Editing an antibody Fv against an ArsR family regulator

The target is an ArsR family transcriptional regulator from Betaproteobacteria: MSIARRIAEADRRRAILAALSISAAYTLPERALRAQVEGIGYALSLDVLRADIAWLAEIGLVERAEMDDVSLTDRGLDIVLGRAQVPGVRRPEPGEL

The starting Fv, numbered sequentially along each chain: VH: QVQLQESGPGLVKPSETLSLTCTVSGFSVDTYFSHWVRQAPGKGLEWLGVIHKEDFIIYNTPFTSRLTISVDTSKNQFSLKLSSVTAADTAVYYCARSREGAFDHWGQGTLVTVSS VL: EIVLTQSPDFQSVTPKEKVTITCRASQSVLRLLHWYQQKPDQSPKLLIKHASTLQSGIPSRFSGSGSGTDFTLTINSLEAEDAATYYCQQHYSLQLTFGQGTKLEIK

Predicted structure:
């Protein structure tokens, strides 16, 4: 796939993790998560959000709960804070968050 | 119908490269995470690595110097190469797909024997 | 590395009895733990994902529970066809690991 698409996906996935990281109990329902990510400047459909959540869940950065809740894992928090890195999620820039 | 099938030589000489291909049908190899898992005779399951869309590749740490996993989307296949094999690499090799972190579909497995 | 330790390694069981297999993780894996059944000369078969979610086509006599470090697979009324080796697996870490396996035989 194009480099531009990979960068956009990595940015969007980070925005999802970042939104969860500042939420109570690191958890948001899908609709609230979408609103938070759109508020940061990422226009995305619910289908795109769900695909990103599935990708993040696959590698253990988030987990799904009942009622469409999405929760950040300890590993997901480490990625947000720059303590670890993984292909497919953008690293924090200096002074970010 | 979702299916995965391993193919490749069943006998490999020591110090050579073990090479296997998994042919996937019923879904695109790019949709899910694709894994290799092996099982030595009479032993448990050992995860080897994962690939997703060429740019997400993670190897089990002891294998990082010898293992290469690749994907060919046009053929709907993904592949394993394990270099410098020894008798300890004799095992049944499985390809598998994961969904939400669980291996929901497995190939039938292929025995690879490392012997002179 | 997250080590998954199963107990027991081996158990000889009578049909109709309740069987409990445990999996203990060396650190919390949340609920990101899955159970597989493997019969001789067959591929593993997913039974339960995310600690407790029974997969389609798996008999209701199988159930799973637990979170964090301690997980349990239960077979409530063992049938002869349940003679197999059972594995737990975690995906909390990018280094995926399996338990060492629990072999059930029928008396």

Every structure and binding outcome here is a prediction from a modeled interface, not a measurement.

Design 1 makes two edits to the starting Fv, VH K53T and VL Y92G. VH Lys53 sits near the like-charged target Arg5, while VL Tyr92 lies against target Arg75 and makes a backbone hydrogen bond to it. Is this variant worth synthesizing for tighter binding?

Result: No, it is predicted to bind worse, so the starting Fv remains the working design. VH Thr53 finds no lasting partner, and VL Gly92 only grazes Arg75. Losing the ring may outweigh any relief from repulsion, though the edits are not separated.

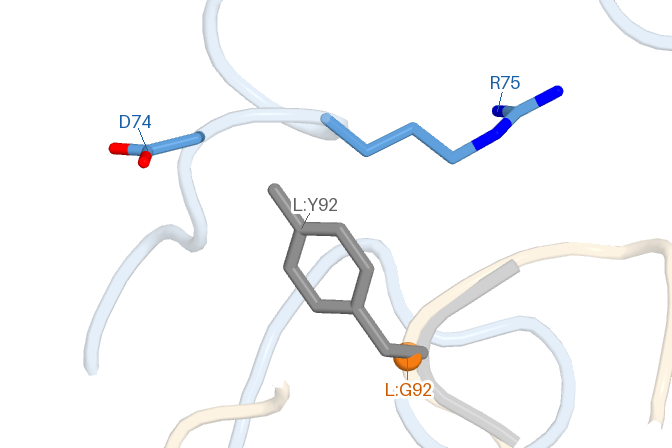
VL Y92G beside target Asp74 and Arg75, with the old side chain gray, the new residue orange and the target blue. The close-ups each come from a single predicted structure, whose polar contacts are dashed; only those that persist from model to model count as bonds in the text.

Design 2 is VH G101I, at a CDR-H3 glycine whose backbone hydrogen-bonds to target Glu58. Does it reduce affinity?

Result: Yes, predicted affinity falls sharply, and no reliable bound arrangement emerges. This close approach to the target helix probably needs glycine's small size or flexibility.

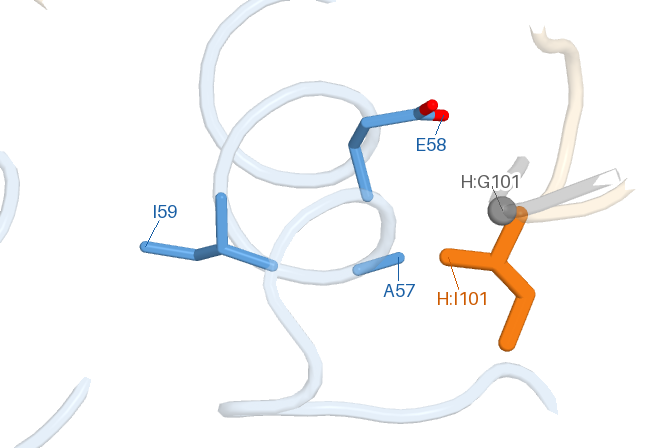
VH G101I with target Ala57, Glu58 and Ile59.

Design 3 is VL L32F, at a CDR-L1 leucine that just brushes target Gly60 and Glu63. Does the binder hold on any differently?

Result: Not really; the predicted hold is about the same, and leucine stays. The ring rests against target Gly60, Glu63 and Thr73. Other contacts form too, while VH Phe56 loses target Val86, so gains and losses may cancel.

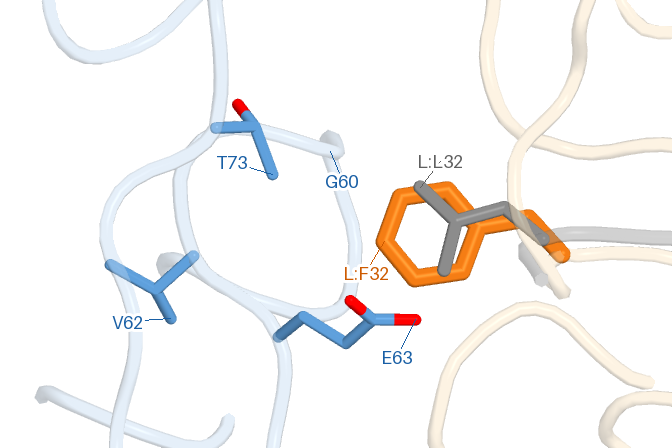
VL L32F with target Gly60, Val62, Glu63 and Thr73.

Design 4 pairs VH F33N with VL Y92T. VH Phe33 covers target Trp55, Glu58 and Ile59, and VL Tyr92 leans on target Arg75. Is it worth making for a tighter grip?

Result: No, it is expected to bind far worse, and its placement is too uncertain to read contacts. Small polar side chains probably cannot replace these aromatic surfaces, but either edit could dominate.

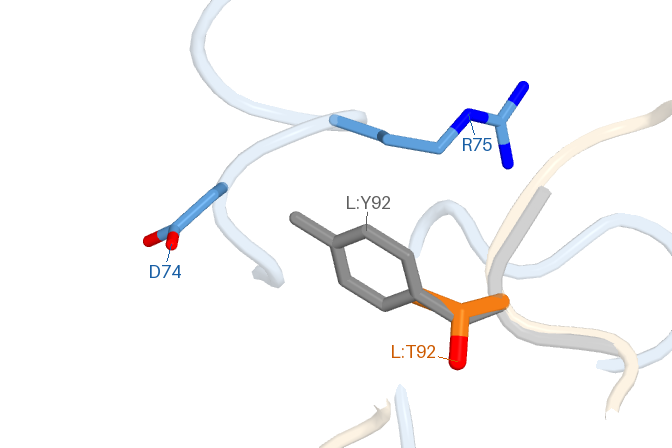
VL Y92T, overlaid on the working design's pose, with target Asp74 and Arg75.

Design 5 is VL H91N. This CDR-L3 histidine hydrogen-bonds to the backbone of target Ala57. Does the edit lower affinity?

Result: No, it raises predicted affinity and joins the working design. VL Asn91 bonds to the backbones of both target Ala57 and Glu58. VH Glu100 also settles against target Ala54 and Ala57, and VH Lys53 against target Met1. The compact amide seems to fit the helix backbone more closely.

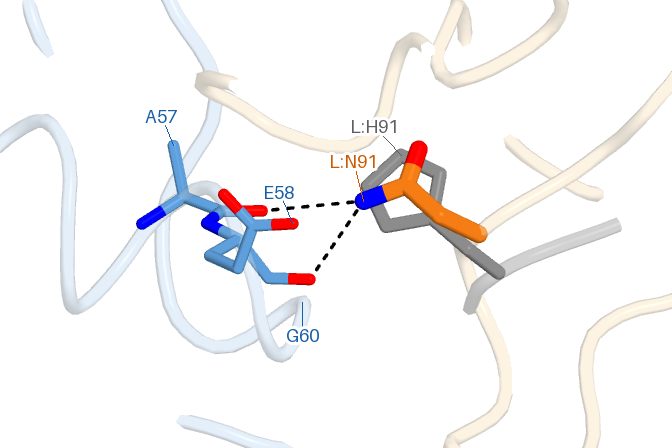
VL H91N with target Ala57, Glu58 and Gly60.

Design 6 is VH K53R. In the working design, this CDR-H2 lysine touches target Met1 and forms a salt bridge with target Glu9. Does the swap change the binder's hold?

Result: Yes, it is predicted to hold better, and the edit is kept. Arginine retains the Glu9 bridge, although it lies near target Arg13. Its broader charged group may pair with the carboxylate well enough to offset that repulsion.

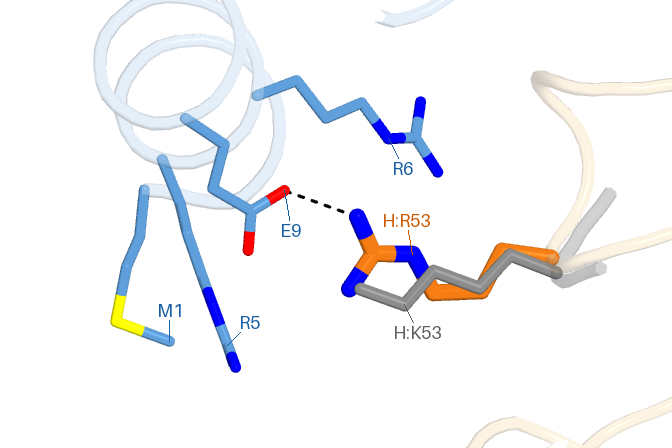
VH K53R with target Met1, Arg5, Arg6 and Glu9.

Design 7 combines VH E54D with VL N91H. VH Glu54 has no regular target partner, and VL Asn91 bonds to the backbone of target Ala57 and Glu58. Is this one worth synthesizing?

Result: Probably not; computed binding looks unchanged, and neither edit is kept. VH Asp54 grazes target Arg6, while the histidine bonds to Ala57 and merely rests on Glu58. The contacts do not explain why undoing the earlier gain costs so little here.

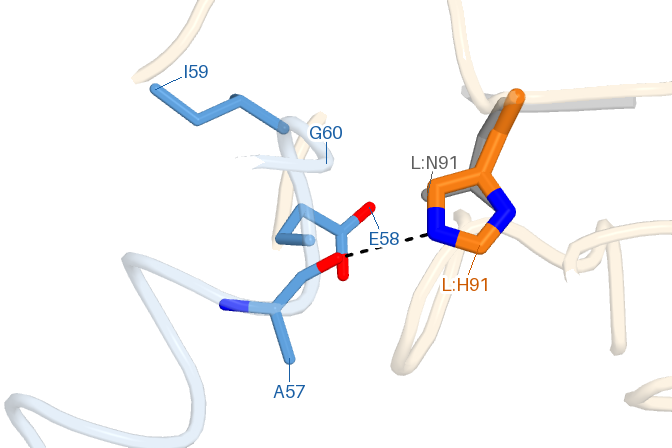
VL N91H with target Ala57, Glu58, Ile59 and Gly60.

Design 8 makes VH F56R and VH R99Y. VH Phe56 nestles against target Trp55, Ile59 and Pro87, while VH Arg99 scarcely reaches target Glu58. Do these edits reduce affinity?

Result: Yes, the predicted loss is large, with no dependable model of the complex. Putting a charge on that hydrophobic patch is a likely cause, though VH R99Y may contribute.

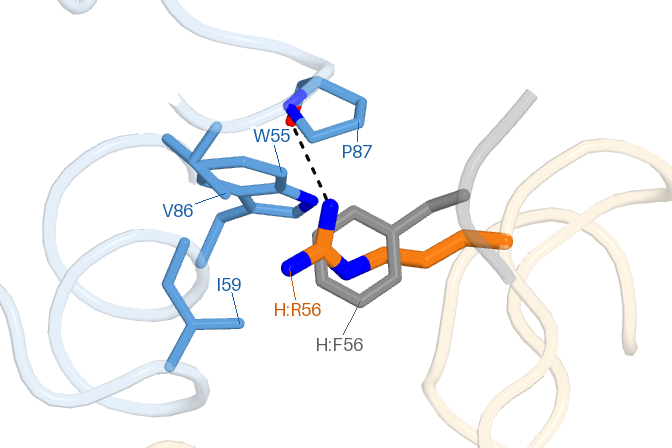
VH F56R with target Trp55, Ile59, Val86 and Pro87.

Design 9 is VL Y92E. The tyrosine now lies along target Asp74 and Arg75, hydrogen-bonding to Asp74 and, through backbone, to Arg75. Does the binder's grip change?

Result: Yes, it loses much of its predicted grip. Glutamate keeps the Arg75 contacts but gives up Asp74. An acid might suit the arginine, but it lacks the ring and probably repels the neighboring aspartate.

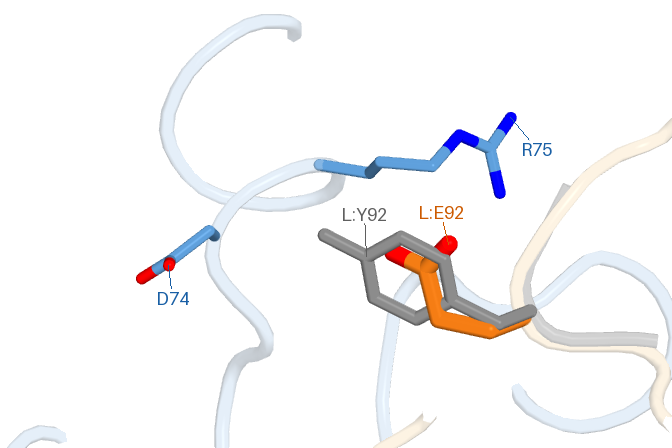
VL Y92E with target Asp74 and Arg75.

Design 10 introduces VL L32R and VL N91R. VL Leu32 rests on target Glu63, and VL Asn91 bonds to the backbone of target Ala57 and Glu58. Is the pair worth making for tighter binding?

Result: No, modeled binding is worse. VL Arg32 forms salt bridges with target Glu63 and Asp74 and touches Thr73, and VL Arg91 keeps the backbone bonds. However, VL Leu30 loses target Glu63 and Thr73, and VH Glu100 loses target Ala54. The long side chains may displace packing worth more than the new bridges.

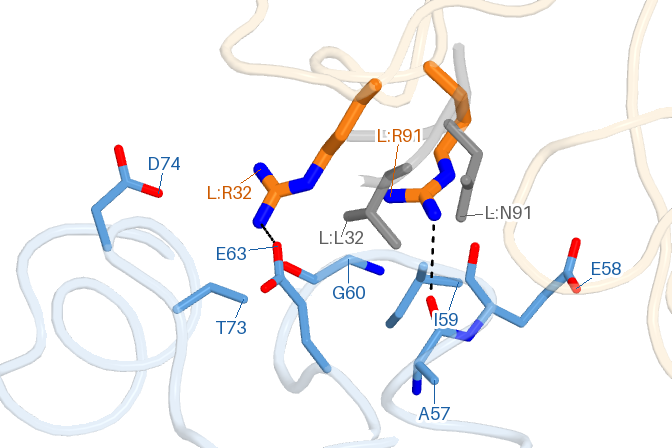
VL N91R and VL L32R with target Ala57, Glu58, Glu63, Thr73 and Asp74.

Design 11 is VH E100D. The glutamate lies across target Ala54 and Ala57 and makes a backbone hydrogen bond to target Glu58. Does shortening it reduce affinity?

Result: Yes, predicted affinity drops. Aspartate keeps the backbone bond but leaves both alanines, suggesting that the extra methylene provides the reach for packing.

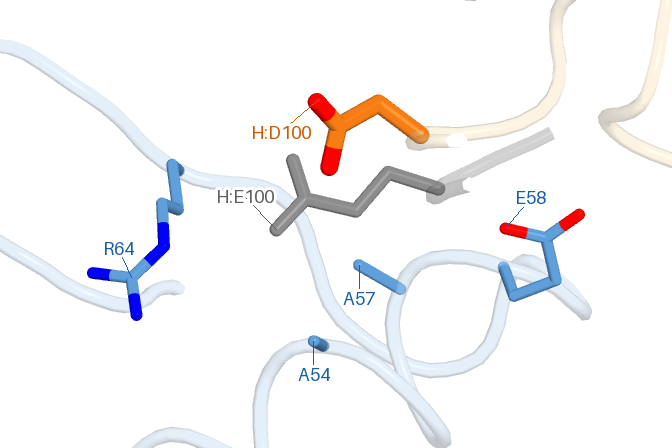
VH E100D with target Ala54, Ala57, Glu58 and Arg64.

Design 12 is VH D55N, at an aspartate that sits against target Arg6 in a salt bridge. Does the binder hold on differently?

Result: Yes, its computed hold weakens. Asparagine only skims target Arg6 and Pro87, and new contacts between VH His52 and target Trp55 do not compensate. With size nearly unchanged, the missing charge is the likely cause.

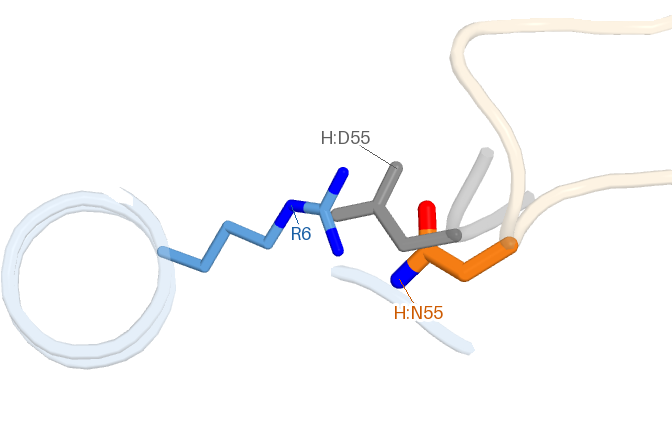
VH D55N with target Arg6.

Design 13 is VL L32Y, replacing the leucine that rests on target Glu63. Is it worth synthesizing for higher affinity?

Result: No, it is predicted to bind far worse. Tyrosine stays against Glu63 and hydrogen-bonds to the backbone of target Val62 and Glu63. Meanwhile VL Arg31 trades its backbone bond to Glu63 for a salt bridge, VL Asn91 loses its bond to target Ala57, and VL Tyr92 its bond to target Asp74. Since phenylalanine is tolerated in the starting Fv, accommodating the hydroxyl may be what disturbs these neighbors, though the backgrounds differ.

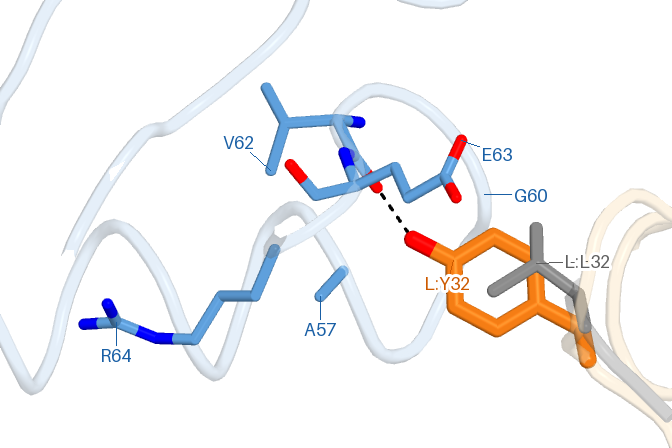
VL L32Y with target Ala57, Gly60, Val62, Glu63 and Arg64.

Design 14 is VL N91Y, at the asparagine bonded to the backbone of target Ala57 and Glu58. Does it cost affinity?

Result: Yes, predicted affinity falls steeply. Tyrosine leans on Glu58 without either bond, and VH Glu100 slips off target Ala54. The large ring probably cannot place a donor where the backbone needs one.

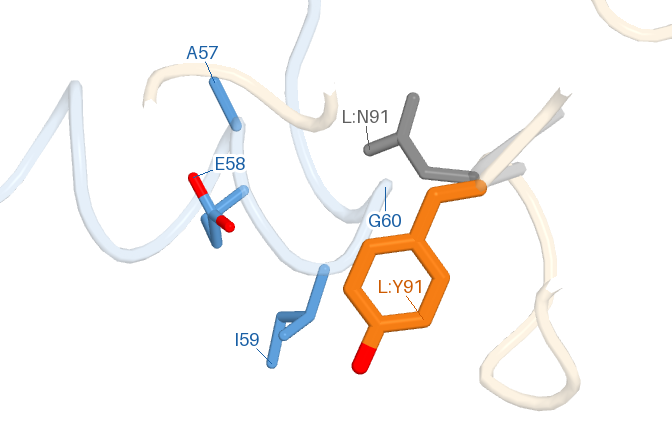
VL N91Y with target Ala57, Glu58, Ile59 and Gly60.

Design 15 joins VL R31N and VL L32G. Both old residues engage target Glu63, the arginine by a backbone hydrogen bond and the leucine by packing. Does the hold change?

Result: Yes, the predicted hold is far weaker, and the model settles on no trustworthy placement. Losing the leucine surface and loosening CDR-L1 could explain this, but neither edit is tested alone.

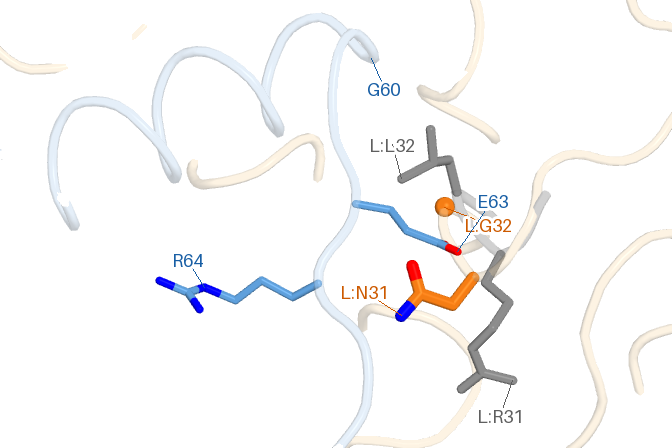
VL R31N and VL L32G with target Gly60, Glu63 and Arg64.

Design 16 is VH H52I, at a histidine in glancing contact with target Trp55. Is it worth making for tighter binding?

Result: No, it is expected to bind much worse. Isoleucine does press against Trp55, but the binder shifts, VH Arg53 loses its bridge to target Glu9, and VL Leu30 leaves target Glu63. The branched side chain may push the interface out of alignment.

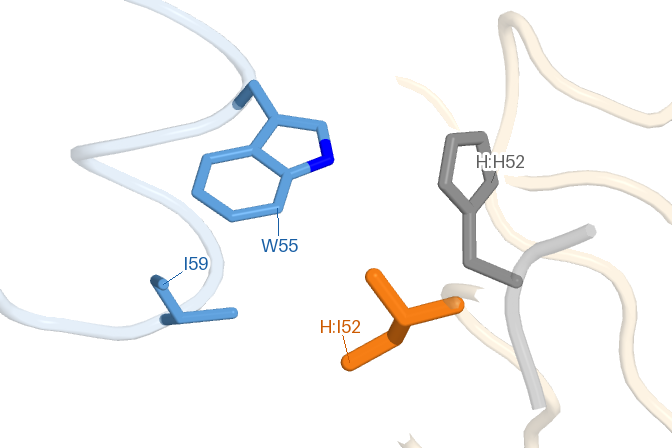
VH H52I with target Trp55 and Ile59.

Design 17 makes VL Q55E and VL L96W. Neither old residue touches the target consistently. Do the edits reduce affinity?

Result: No, predicted affinity rises, and both enter the working design. VL Trp96 reaches target Ile59, and VH His52 gains a hydrogen bond to target Trp55, while VL Glu55 has no lasting contact. The indole plausibly fills a gap, but the edits' shares are unknown.

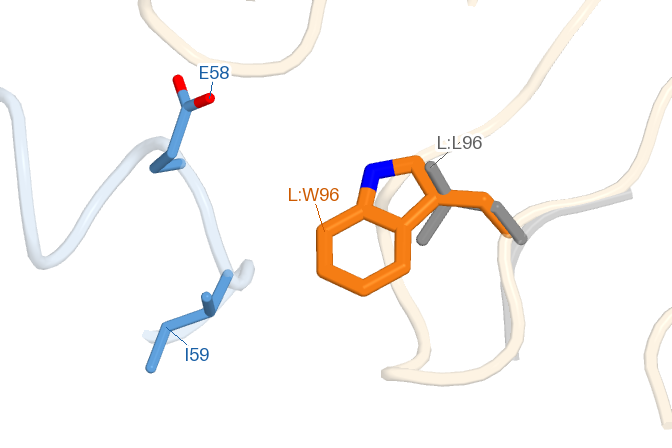
VL L96W with target Glu58 and Ile59.

Design 18 is VH E100A. The glutamate covers target Ala54 and Ala57, makes its backbone bond to Glu58, and now forms a salt bridge with target Arg64. Does the binder hold on any differently?

Result: Yes, its predicted hold is much weaker, so glutamate stays. Of those contacts, alanine keeps only the backbone bond. Losing both packing and charge probably outweighs a new backbone bond from VH Arg99 to target Glu58.

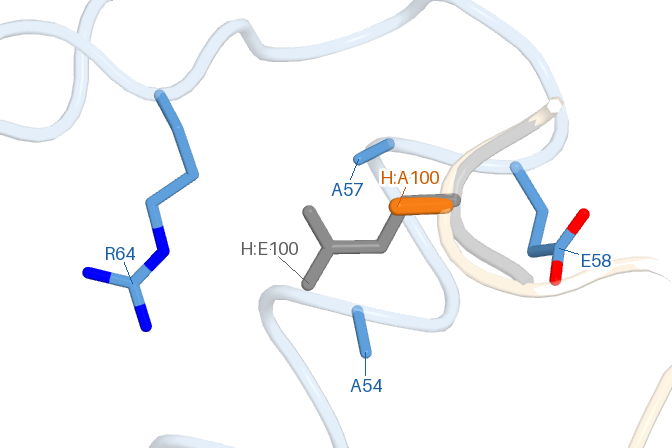
VH E100A with target Ala54, Ala57, Glu58 and Arg64.

The best overall is design 17, which carries VH K53R with VL Q55E, H91N and L96W and is predicted to bind far better than the start: VH: QVQLQESGPGLVKPSETLSLTCTVSGFSVDTYFSHWVRQAPGKGLEWLGVIHREDFIIYNTPFTSRLTISVDTSKNQFSLKLSSVTAADTAVYYCARSREGAFDHWGQGTLVTVSS VL: EIVLTQSPDFQSVTPKEKVTITCRASQSVLRLLHWYQQKPDQSPKLLIKHASTLESGIPSRFSGSGSGTDFTLTINSLEAEDAATYYCQQNYSLQWTFGQGTKLEIK

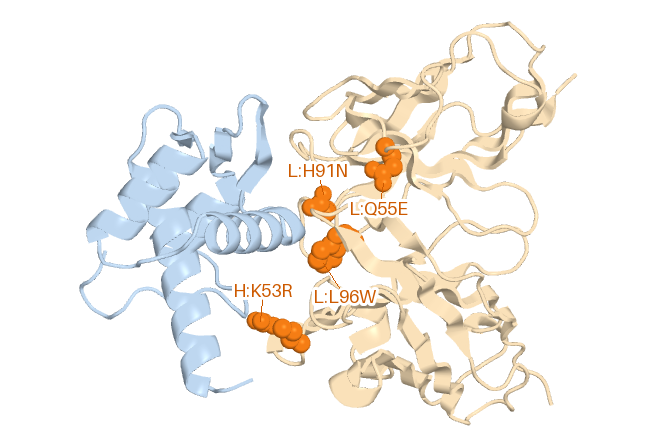
The final complex, with the target pale blue, the binder pale orange and side chains that differ from the start as orange spheres.

The predictions favor a binder that covers target Trp55 and Ile59 with aromatic side chains, at VH Phe33, VH Phe56 and probably VL Trp96. Around target Ala57 and Glu58 they favor close hydrogen bonding, from VH Ser98, a glycine at VH 101 and a compact amide at VL 91. VH 100 does best as glutamate, long enough to cross the target's alanines and reach Arg64.

At the edges, they favor VH Arg53 opposite target Glu9, VH Asp55 opposite target Arg6, and VL Tyr92 along target Asp74 and Arg75, with histidine kept at VH 52 and a nonpolar residue at VL 32. They disfavor replacing interface aromatics with small or charged residues, shortening VH Glu100, neutralizing VH Asp55, and placing isoleucine at VH 52 or 101 or tyrosine at VL 32 or 91. A new contact tends to help only when the surrounding ones survive.